The target is an NleG family T3SS effector protein from Escherichia coli.

Target sequence: RSTSKTPSYTKSVSWQHHPQSQESIQDKISQCKFPVSSGNFQCPPESIQCPITLERPEEGVFVKNSDSSAVCTLFDVDALSRVVNDGSVHPLTRAPITPSMIVKPEECKYDPARGSFIIKDS

Starting nanobody, numbered sequentially along the chain: EVQLVESGGRLVRTGGSLRLSCAASGRTSSIKAAGWFRQAPGKEREVVAAISVRGGRSWHADFVKGRFTISRDNAKNTVYLQMNSLKPEDTAVYYCAAQDERYWLIFHISYWGQGTQVTVSS

The two are predicted to dock like this:
């Protein structure tokens, strides 16, 4: 078959291939999500809010602003899951969201000089 | 069915202050969130700040934190952007935006204003 549904393009057009890309992102969200409290990070309270919901998430997840960026953004888990289901682009940067962009809270720290969260050095 | 009118943009010197206003009219009861975007010549429009109607919670982009403050006057259906410590790189057309969905989905803004020019001279 020569359609865009060919096995090579969509890699065996099965729920596992195409939904697995989104499920791979959703799996990383589940693995990296954490309960958010005001004491998780040494940062101003306004820095622990999701730019989508405009609220502090009960469960949050950090997403790098792009694959190559050290800067990360805190999102509400349910809001981010909706973004992934709708098109998988980063709400602030428009970069494609990849599983490697989704990181655990232990990998992040607040940088008061930048006013943002960043990936820790090693 | 919602109209947004910005005002307050003008020429100011570096270090100066300015307050932008965005008055909403029409079916304003449907608005769940509002915010400000800006667009400098040759650049993409970028989100500056947002505020939730429901909780009054606000979010500010990293590049304006500590300098700009979004606020809302519920009685006047008006959103403000207080801009302090202005820099030449803040020169842009500032657009008011409003969302009639609960989430501030940057890619699906419901209503836009016509823009107000802010110019910061050195």
């Amino acid at each position: 078959r020569s359609t865009s549904k060919t096995p090579s393009y969509t890699k065996s057009v099965s729920w596992q291939h195409h939904p697995q890309s989104q499920e791979s992102i959703q799996d990383k969200i589940s693995q990296c999500k954490f309960p958010v409290s005001s004491g998780n990070f040494q940062c101003p309270p306004e820095s622990i809010q999701c730019p989508i919901t405009l609220e502090r998430p009960e469960e949050g997840v950090f997403v790098k602003n792009s694959d190559s960026s050290a800067v990360c953004t805190l999102f509400d888990v349910d809001a981010l899951s909706r973004v992934v289901n709708d098109g998988s682009v980063h709400p602030l940067t428009r970069a494609p969201i990849t599983p490697s962009m989704i990181v655990k809270p232990e990998e992040c720290k607040y940088d008061p000089a930048r006013g943002s969260f960043i990936i820790k050095d090693s | 069915e919602v109209q947004l009118v910005e005002s307050g943009g003008r020429l100011v010197r570096t270090g100066g202050s300015l307050r932008l206003s965005c008055a909403a009219s029409g079916r304003t009861s449907s608005i769940k969130a509002a915010g400000w975007f800006r667009q400098a010549p040759g650049k993409e429009r970028e989100v500056v700040a947002a505020i939730s109607v429901r909780g009054g919670r606000s979010w500010h982009a990293d590049f304006v934190k500590g300098r700009f403050t979004i606020s809302r006057d519920n009685a006047k259906n008006t959103v403000y952007l207080q801009m302090n410590s202005l820099k030449p790189e803040d020169t842009a057309v500032y657009y008011c935006a409003a969302q009639d969905e609960r989430y501030w989905l940057i890619f699906h803004i419901s209503y836009w204003g016509q823009g107000t020019q802010v110019t910061v001279s050195s």

None of these binders was made or tested, so all structures and binding effects are predictions.

## Trial 1: L105N

The CDR3 mutation L105N was predicted to be damaging. The binder's Leu105 had only grazed target Ile52, and with asparagine there, the nanobody could not be placed reliably on the target. That faint contact did little to explain the loss.

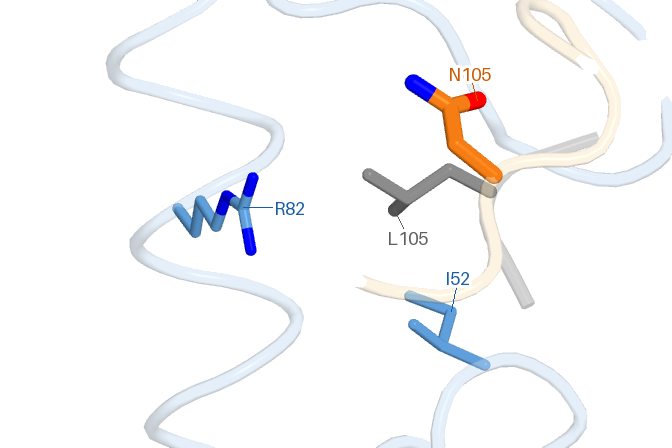
L105N near target Ile52 and Arg82, laid onto the earlier pose, with the old side chain gray, the new one orange and target residues blue. In every panel, a dashed line is a polar contact in that particular model; only those that persist from model to model count as bonds in the text.

## Trial 2: F107D

F107D was predicted to be tolerated. Neither phenylalanine nor aspartate kept a consistent hold on the target from this CDR3 position, although the nanobody shifted and its Leu105 settled against target Val83. The starting design remained the incumbent.

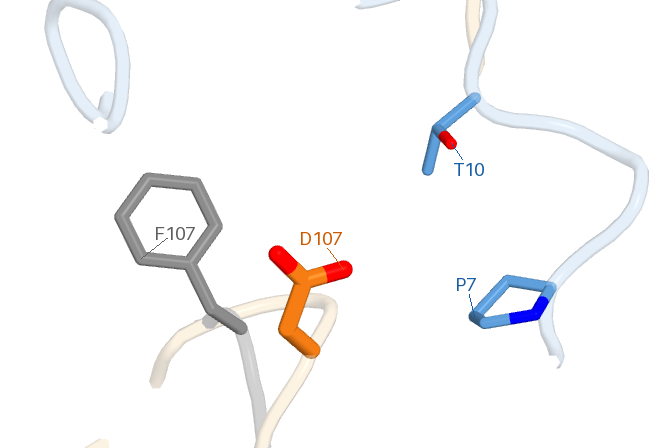
F107D with target Pro7 and Thr10, the old binder overlaid on the new pose.

## Trial 3: I106P

With I106P, the modelled interaction got weaker. The binder's Ile106 had brushed target Pro91, whereas the variant had no dependable pose. Proline restricts the backbone and removes an amide hydrogen, so it may have disturbed the shape of CDR3.

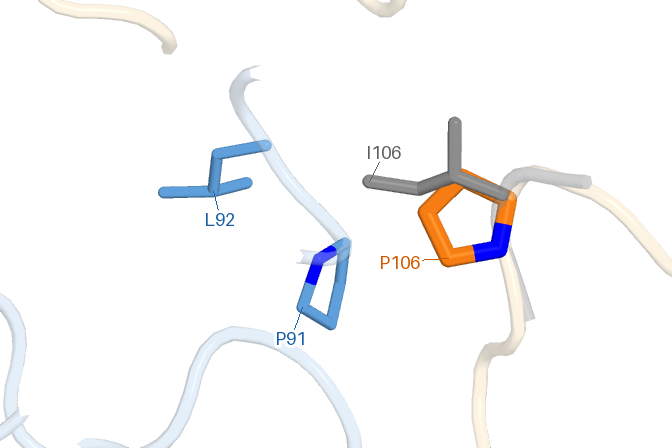
I106P beside target Pro91 and Leu92.

## Trial 4: I51H

I51H, in CDR2, was predicted to boost binding and was carried forward. Histidine, like isoleucine, made only marginal contact with target Leu54, but the binder's Trp59 now rested against that leucine. The benefit may therefore have been indirect.

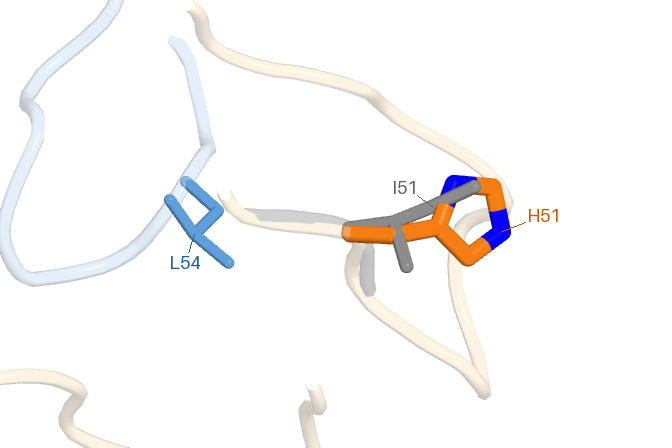
I51H near target Leu54, the old binder overlaid on the new pose.

## Trial 5: A33I/L105N

The pair A33I/L105N was predicted to diminish binding and was dropped. In CDR1, Ile33 pressed against target Leu54, which alanine had scarcely reached, while Asn105 in CDR3 gave up leucine's contact with target Pro91. As the nanobody moved, its Ile106 met target Pro91, its Phe107 met target Val89, and its Trp104 left target Leu54. This trial alone could not apportion the loss between the mutations.

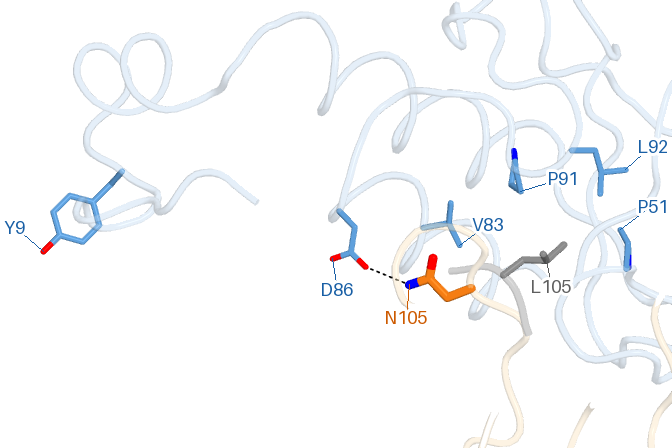
L105N among target Tyr9, Pro51, Val83, Asp86, Pro91 and Leu92.

## Trial 6: H51L

H51L weakened the modelled interaction, so His51 stayed. Both side chains merely skimmed target Leu54. Histidine had now outperformed two aliphatic residues here, a preference that its direct contacts did not explain.

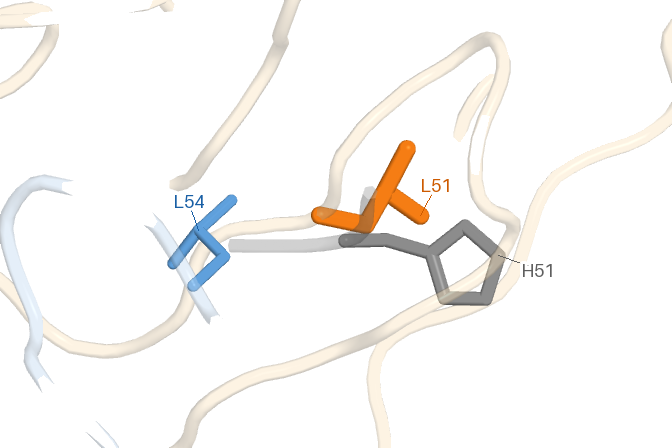
H51L next to target Leu54.

## Trial 7: L105N/F107D

L105N/F107D was predicted to be highly advantageous and became part of the incumbent. Binder position 105 traded its packing against target Pro91 for glancing contacts with Val83 and Ser88. Where the binder's Phe107 had leaned on target Lys11, Asp107 formed a hydrogen bond to target Ser88 and a salt bridge with Arg94, both natural partners for a carboxylate.

In the shifted pose, binder Val47 and Arg57 reached target Leu92 and Gln49, respectively, and binder Ser52 hydrogen-bonded to target Glu55. Binder Trp59 and Tyr103 lost their respective contacts with target Leu54 and Thr53. Neither mutation had helped alone in the starting design, suggesting that they depended on each other or on the binder's His51.

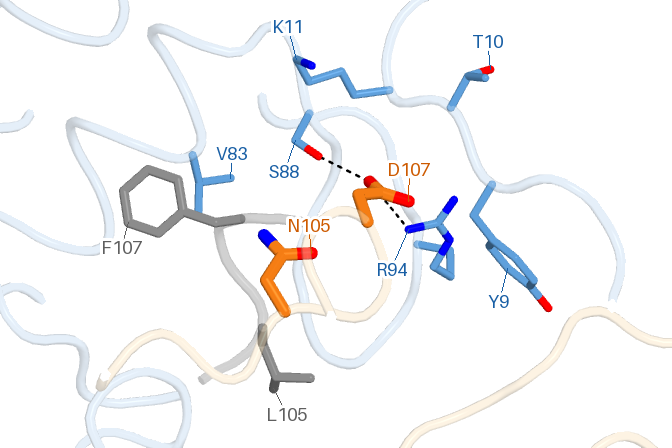
L105N/F107D with target Tyr9, Thr10, Lys11, Val83, Ser88 and Arg94, the old binder overlaid on the new pose.

## Trial 8: A33I

With A33I alone, the modelled interaction got stronger, and the mutation was kept. Isoleucine again turned a fleeting contact with target Leu54 into real packing, plausibly burying more of that hydrophobic side chain. Nearby, binder Arg57 gained a hydrogen bond to the backbone of target Leu54, while binder Ser52 lost its bond to target Glu55. A mutation from a losing pair had thus proved useful in another background.

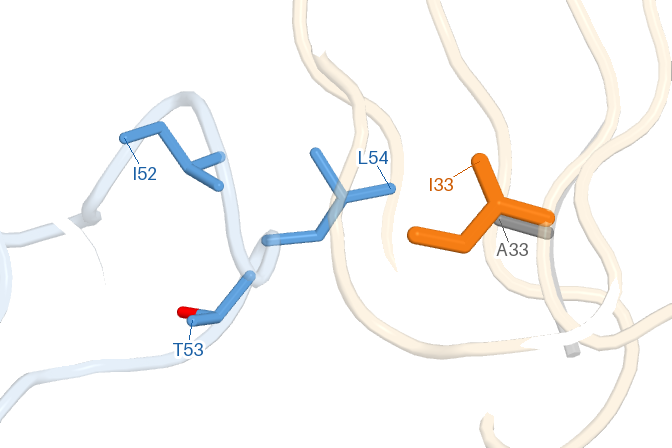
A33I facing target Ile52, Thr53 and Leu54.

## Trial 9: I33T

I33T was predicted to be severely damaging. Threonine is branched like isoleucine, but shorter and polar, and it kept only a trace of the contact with target Leu54. Together with the alanine result, this suggested that the site needed a nonpolar side chain with enough reach.

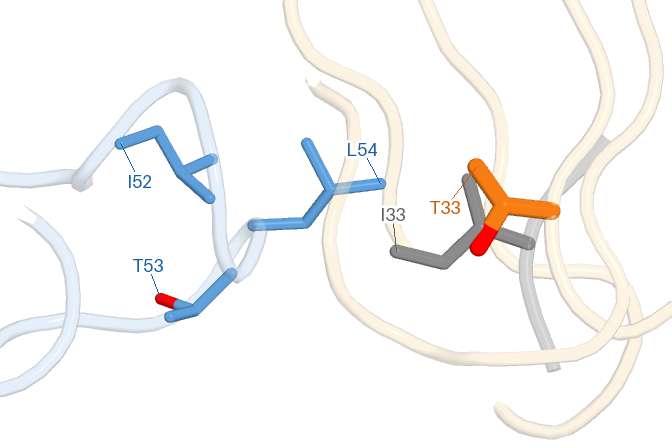
I33T alongside target Ile52, Thr53 and Leu54.

## Trial 10: Y103V

Y103V was predicted to diminish binding sharply. The binder's Tyr103 had stretched from target Ile52, in a loop, to Arg82 and Val83, in a helix, and had hydrogen-bonded to the Val83 backbone. Valine retained only the Ile52 contact, probably because it was too short to bridge the two regions. New packing between binder Arg102 and target Glu55 did not compensate.

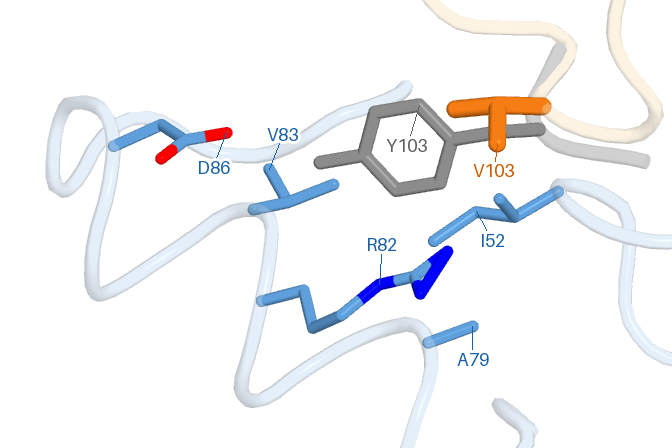
Y103V among target Ile52, Ala79, Arg82, Val83 and Asp86.

## Trial 11: Y103N

Y103N made the modelled interaction weaker, leaving tyrosine in place. Asparagine lost the helix contacts and hardly reached target Ile52. The nanobody shifted, bringing its Arg102 against target Thr53 and Glu55 and breaking the bond from its Arg57 to the target's Leu54 backbone. A small polar residue apparently could not replace the ring either, though the contacts did not clearly explain why it cost less than valine.

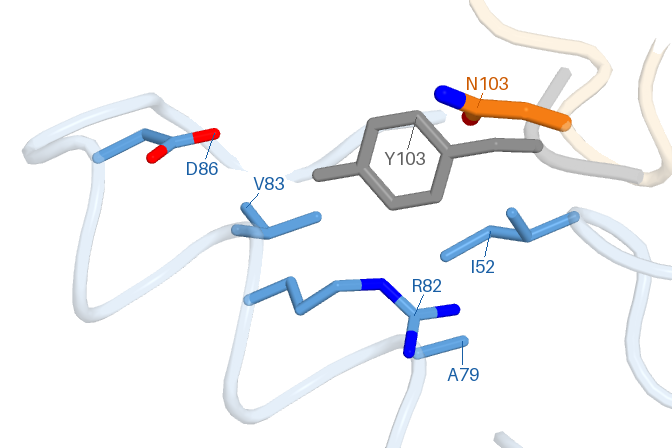
Y103N with target Ile52, Ala79, Arg82, Val83 and Asp86.

## Trial 12: H108R

H108R was predicted to be tolerated, but was not adopted. The hydrogen bond from binder His108 to target Asp86 became a salt bridge, yet the new positive charge also lay near target Arg82. Attraction and repulsion may have roughly cancelled.

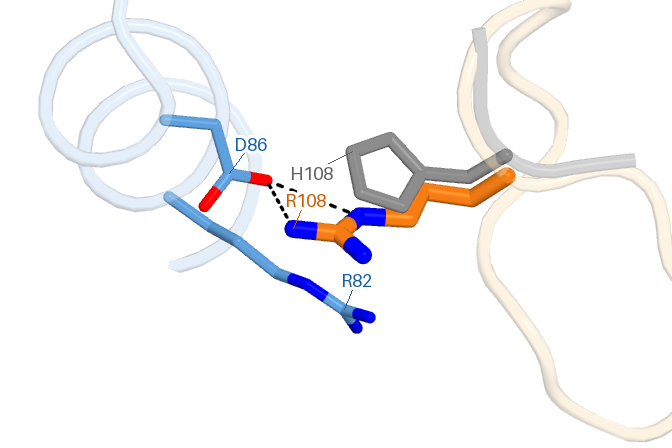
H108R near target Arg82 and Asp86.

## Trial 13: A50R/W104Y

With A50R/W104Y, the modelled interaction got much weaker. In CDR2, Ala50 had nestled against target Leu54, whereas arginine hydrogen-bonded to the backbone of target Pro51 and Ile52. In CDR3, Trp104 had held target Ile52 through both packing and a backbone-to-backbone hydrogen bond, while tyrosine lay against target Arg82 instead.

The pose changed as well. Binder Val47 left target Leu92 and binder Trp59 left target Gln49, although the binder's Arg57 and Tyr103 found new contacts. Either mutation could have driven the rearrangement, and neither was kept.

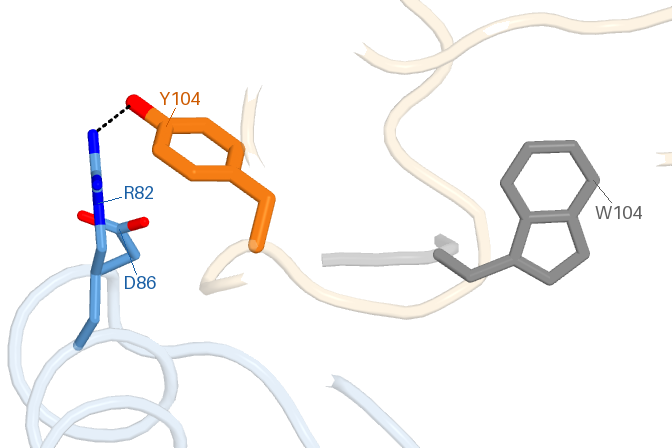
W104Y with target Arg82 and Asp86, the old binder overlaid on the new pose.

## Trial 14: S58F

S58F left predicted binding essentially unchanged, and the incumbent stood. This CDR2 position hydrogen-bonded to target Gln49 through its own backbone both before and after, which probably explained why a much larger side chain mattered so little. Binder Arg57 also picked up packing against target Leu54.

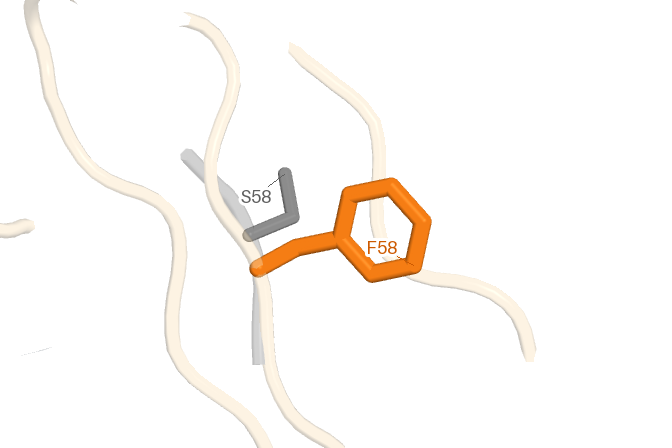
S58F, with no target residue close enough to be drawn.

## Trial 15: D107N

D107N was predicted to be damaging. Asparagine has nearly the shape of aspartate but no charge, and the bonds to target Ser88 and Arg94 faded to light contacts with those residues and Val89. The negative charge therefore appeared to matter. Binder Arg102 gained packing with target Glu55 and binder Tyr103 a hydrogen bond to target Asp86, without making up the difference.

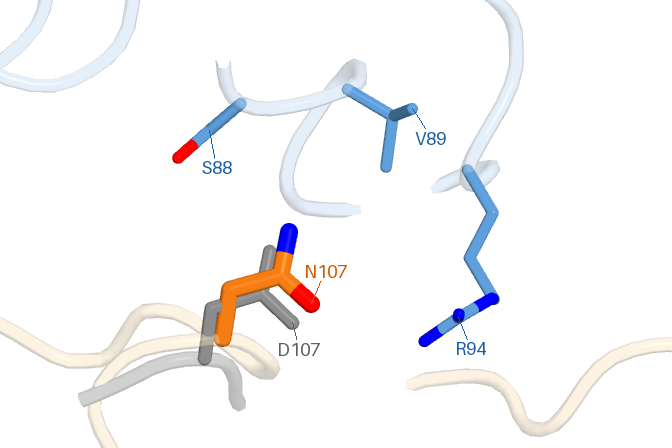
D107N beside target Ser88, Val89 and Arg94.

## Trial 16: A50L/Y103W

A50L/Y103W was predicted to diminish binding greatly. Leucine at binder position 50 still met target Leu54. Tryptophan at 103 kept target Ile52 and Arg82 but lost both the packing and the hydrogen bond with Val83.

Elsewhere, binder Ile33 came away from target Leu54, binder Arg102 lost its salt bridge to target Glu55, and binder Asp107 lost its bond to target Ser88, while the binder's Glu44 and Trp104 added contacts. Extra bulk may have upset the fit, but neither mutation was tried alone.

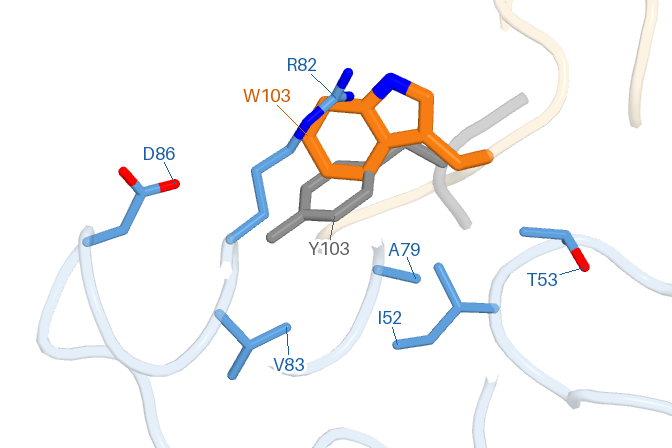
Y103W among target Ile52, Thr53, Ala79, Arg82, Val83 and Asp86.

## Trial 17: S52N

S52N was predicted to be tolerated and did not displace the incumbent. Asparagine preserved this CDR2 position's packing against target Leu54 and added a hydrogen bond to its backbone. Binder Arg57 lost its own bond to that backbone, so one may simply have substituted for the other.

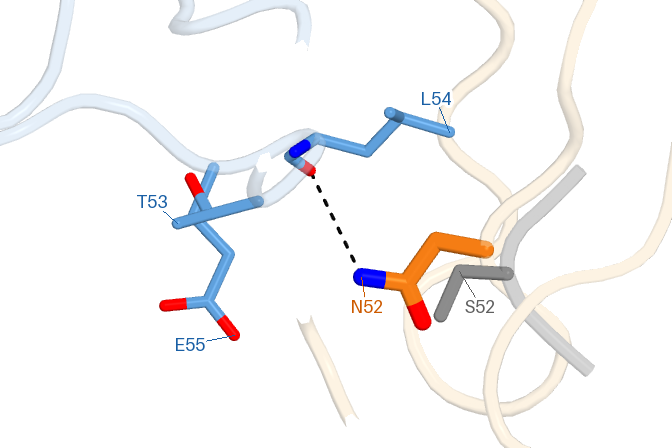
S52N next to target Thr53, Leu54 and Glu55.

## What the target wants

The best design came from trial 8. It carried A33I/I51H/L105N/F107D and was predicted to bind far better than the start.

Final sequence: EVQLVESGGRLVRTGGSLRLSCAASGRTSSIKIAGWFRQAPGKEREVVAAHSVRGGRSWHADFVKGRFTISRDNAKNTVYLQMNSLKPEDTAVYYCAAQDERYWNIDHISYWGQGTQVTVSS

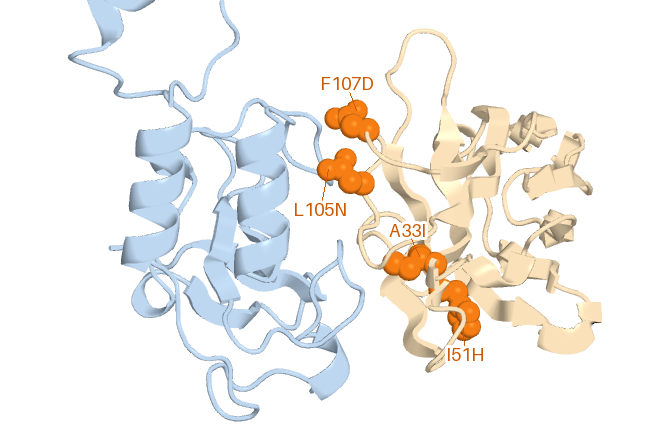
The final complex, with the target pale blue, the binder pale orange and the side chains changed from the start as orange spheres.

The predictions favored nonpolar cover for target Leu54, supplied by binder Ile33, Ala50 and Trp59, with binder Trp104 holding target Ile52 nearby. Tyrosine suited binder position 103, where it linked that target loop to the helix at Arg82 and Val83. Aspartate at 107, introduced together with Asn105, matched target Ser88 and Arg94. Further salt bridges joined binder Glu44, Glu101 and Arg102 to target Arg94, Arg82 and Glu55, respectively. Histidine was preferred at binder position 51 despite minimal contact.

S52N, S58F and H108R made little predicted difference. The changes to avoid were a short or polar side chain at binder position 33, a smaller one at 103, proline at 106 and loss of the charge at 107. Both pairs that enlarged binder Ala50 while replacing a CDR3 aromatic were also strongly disfavored.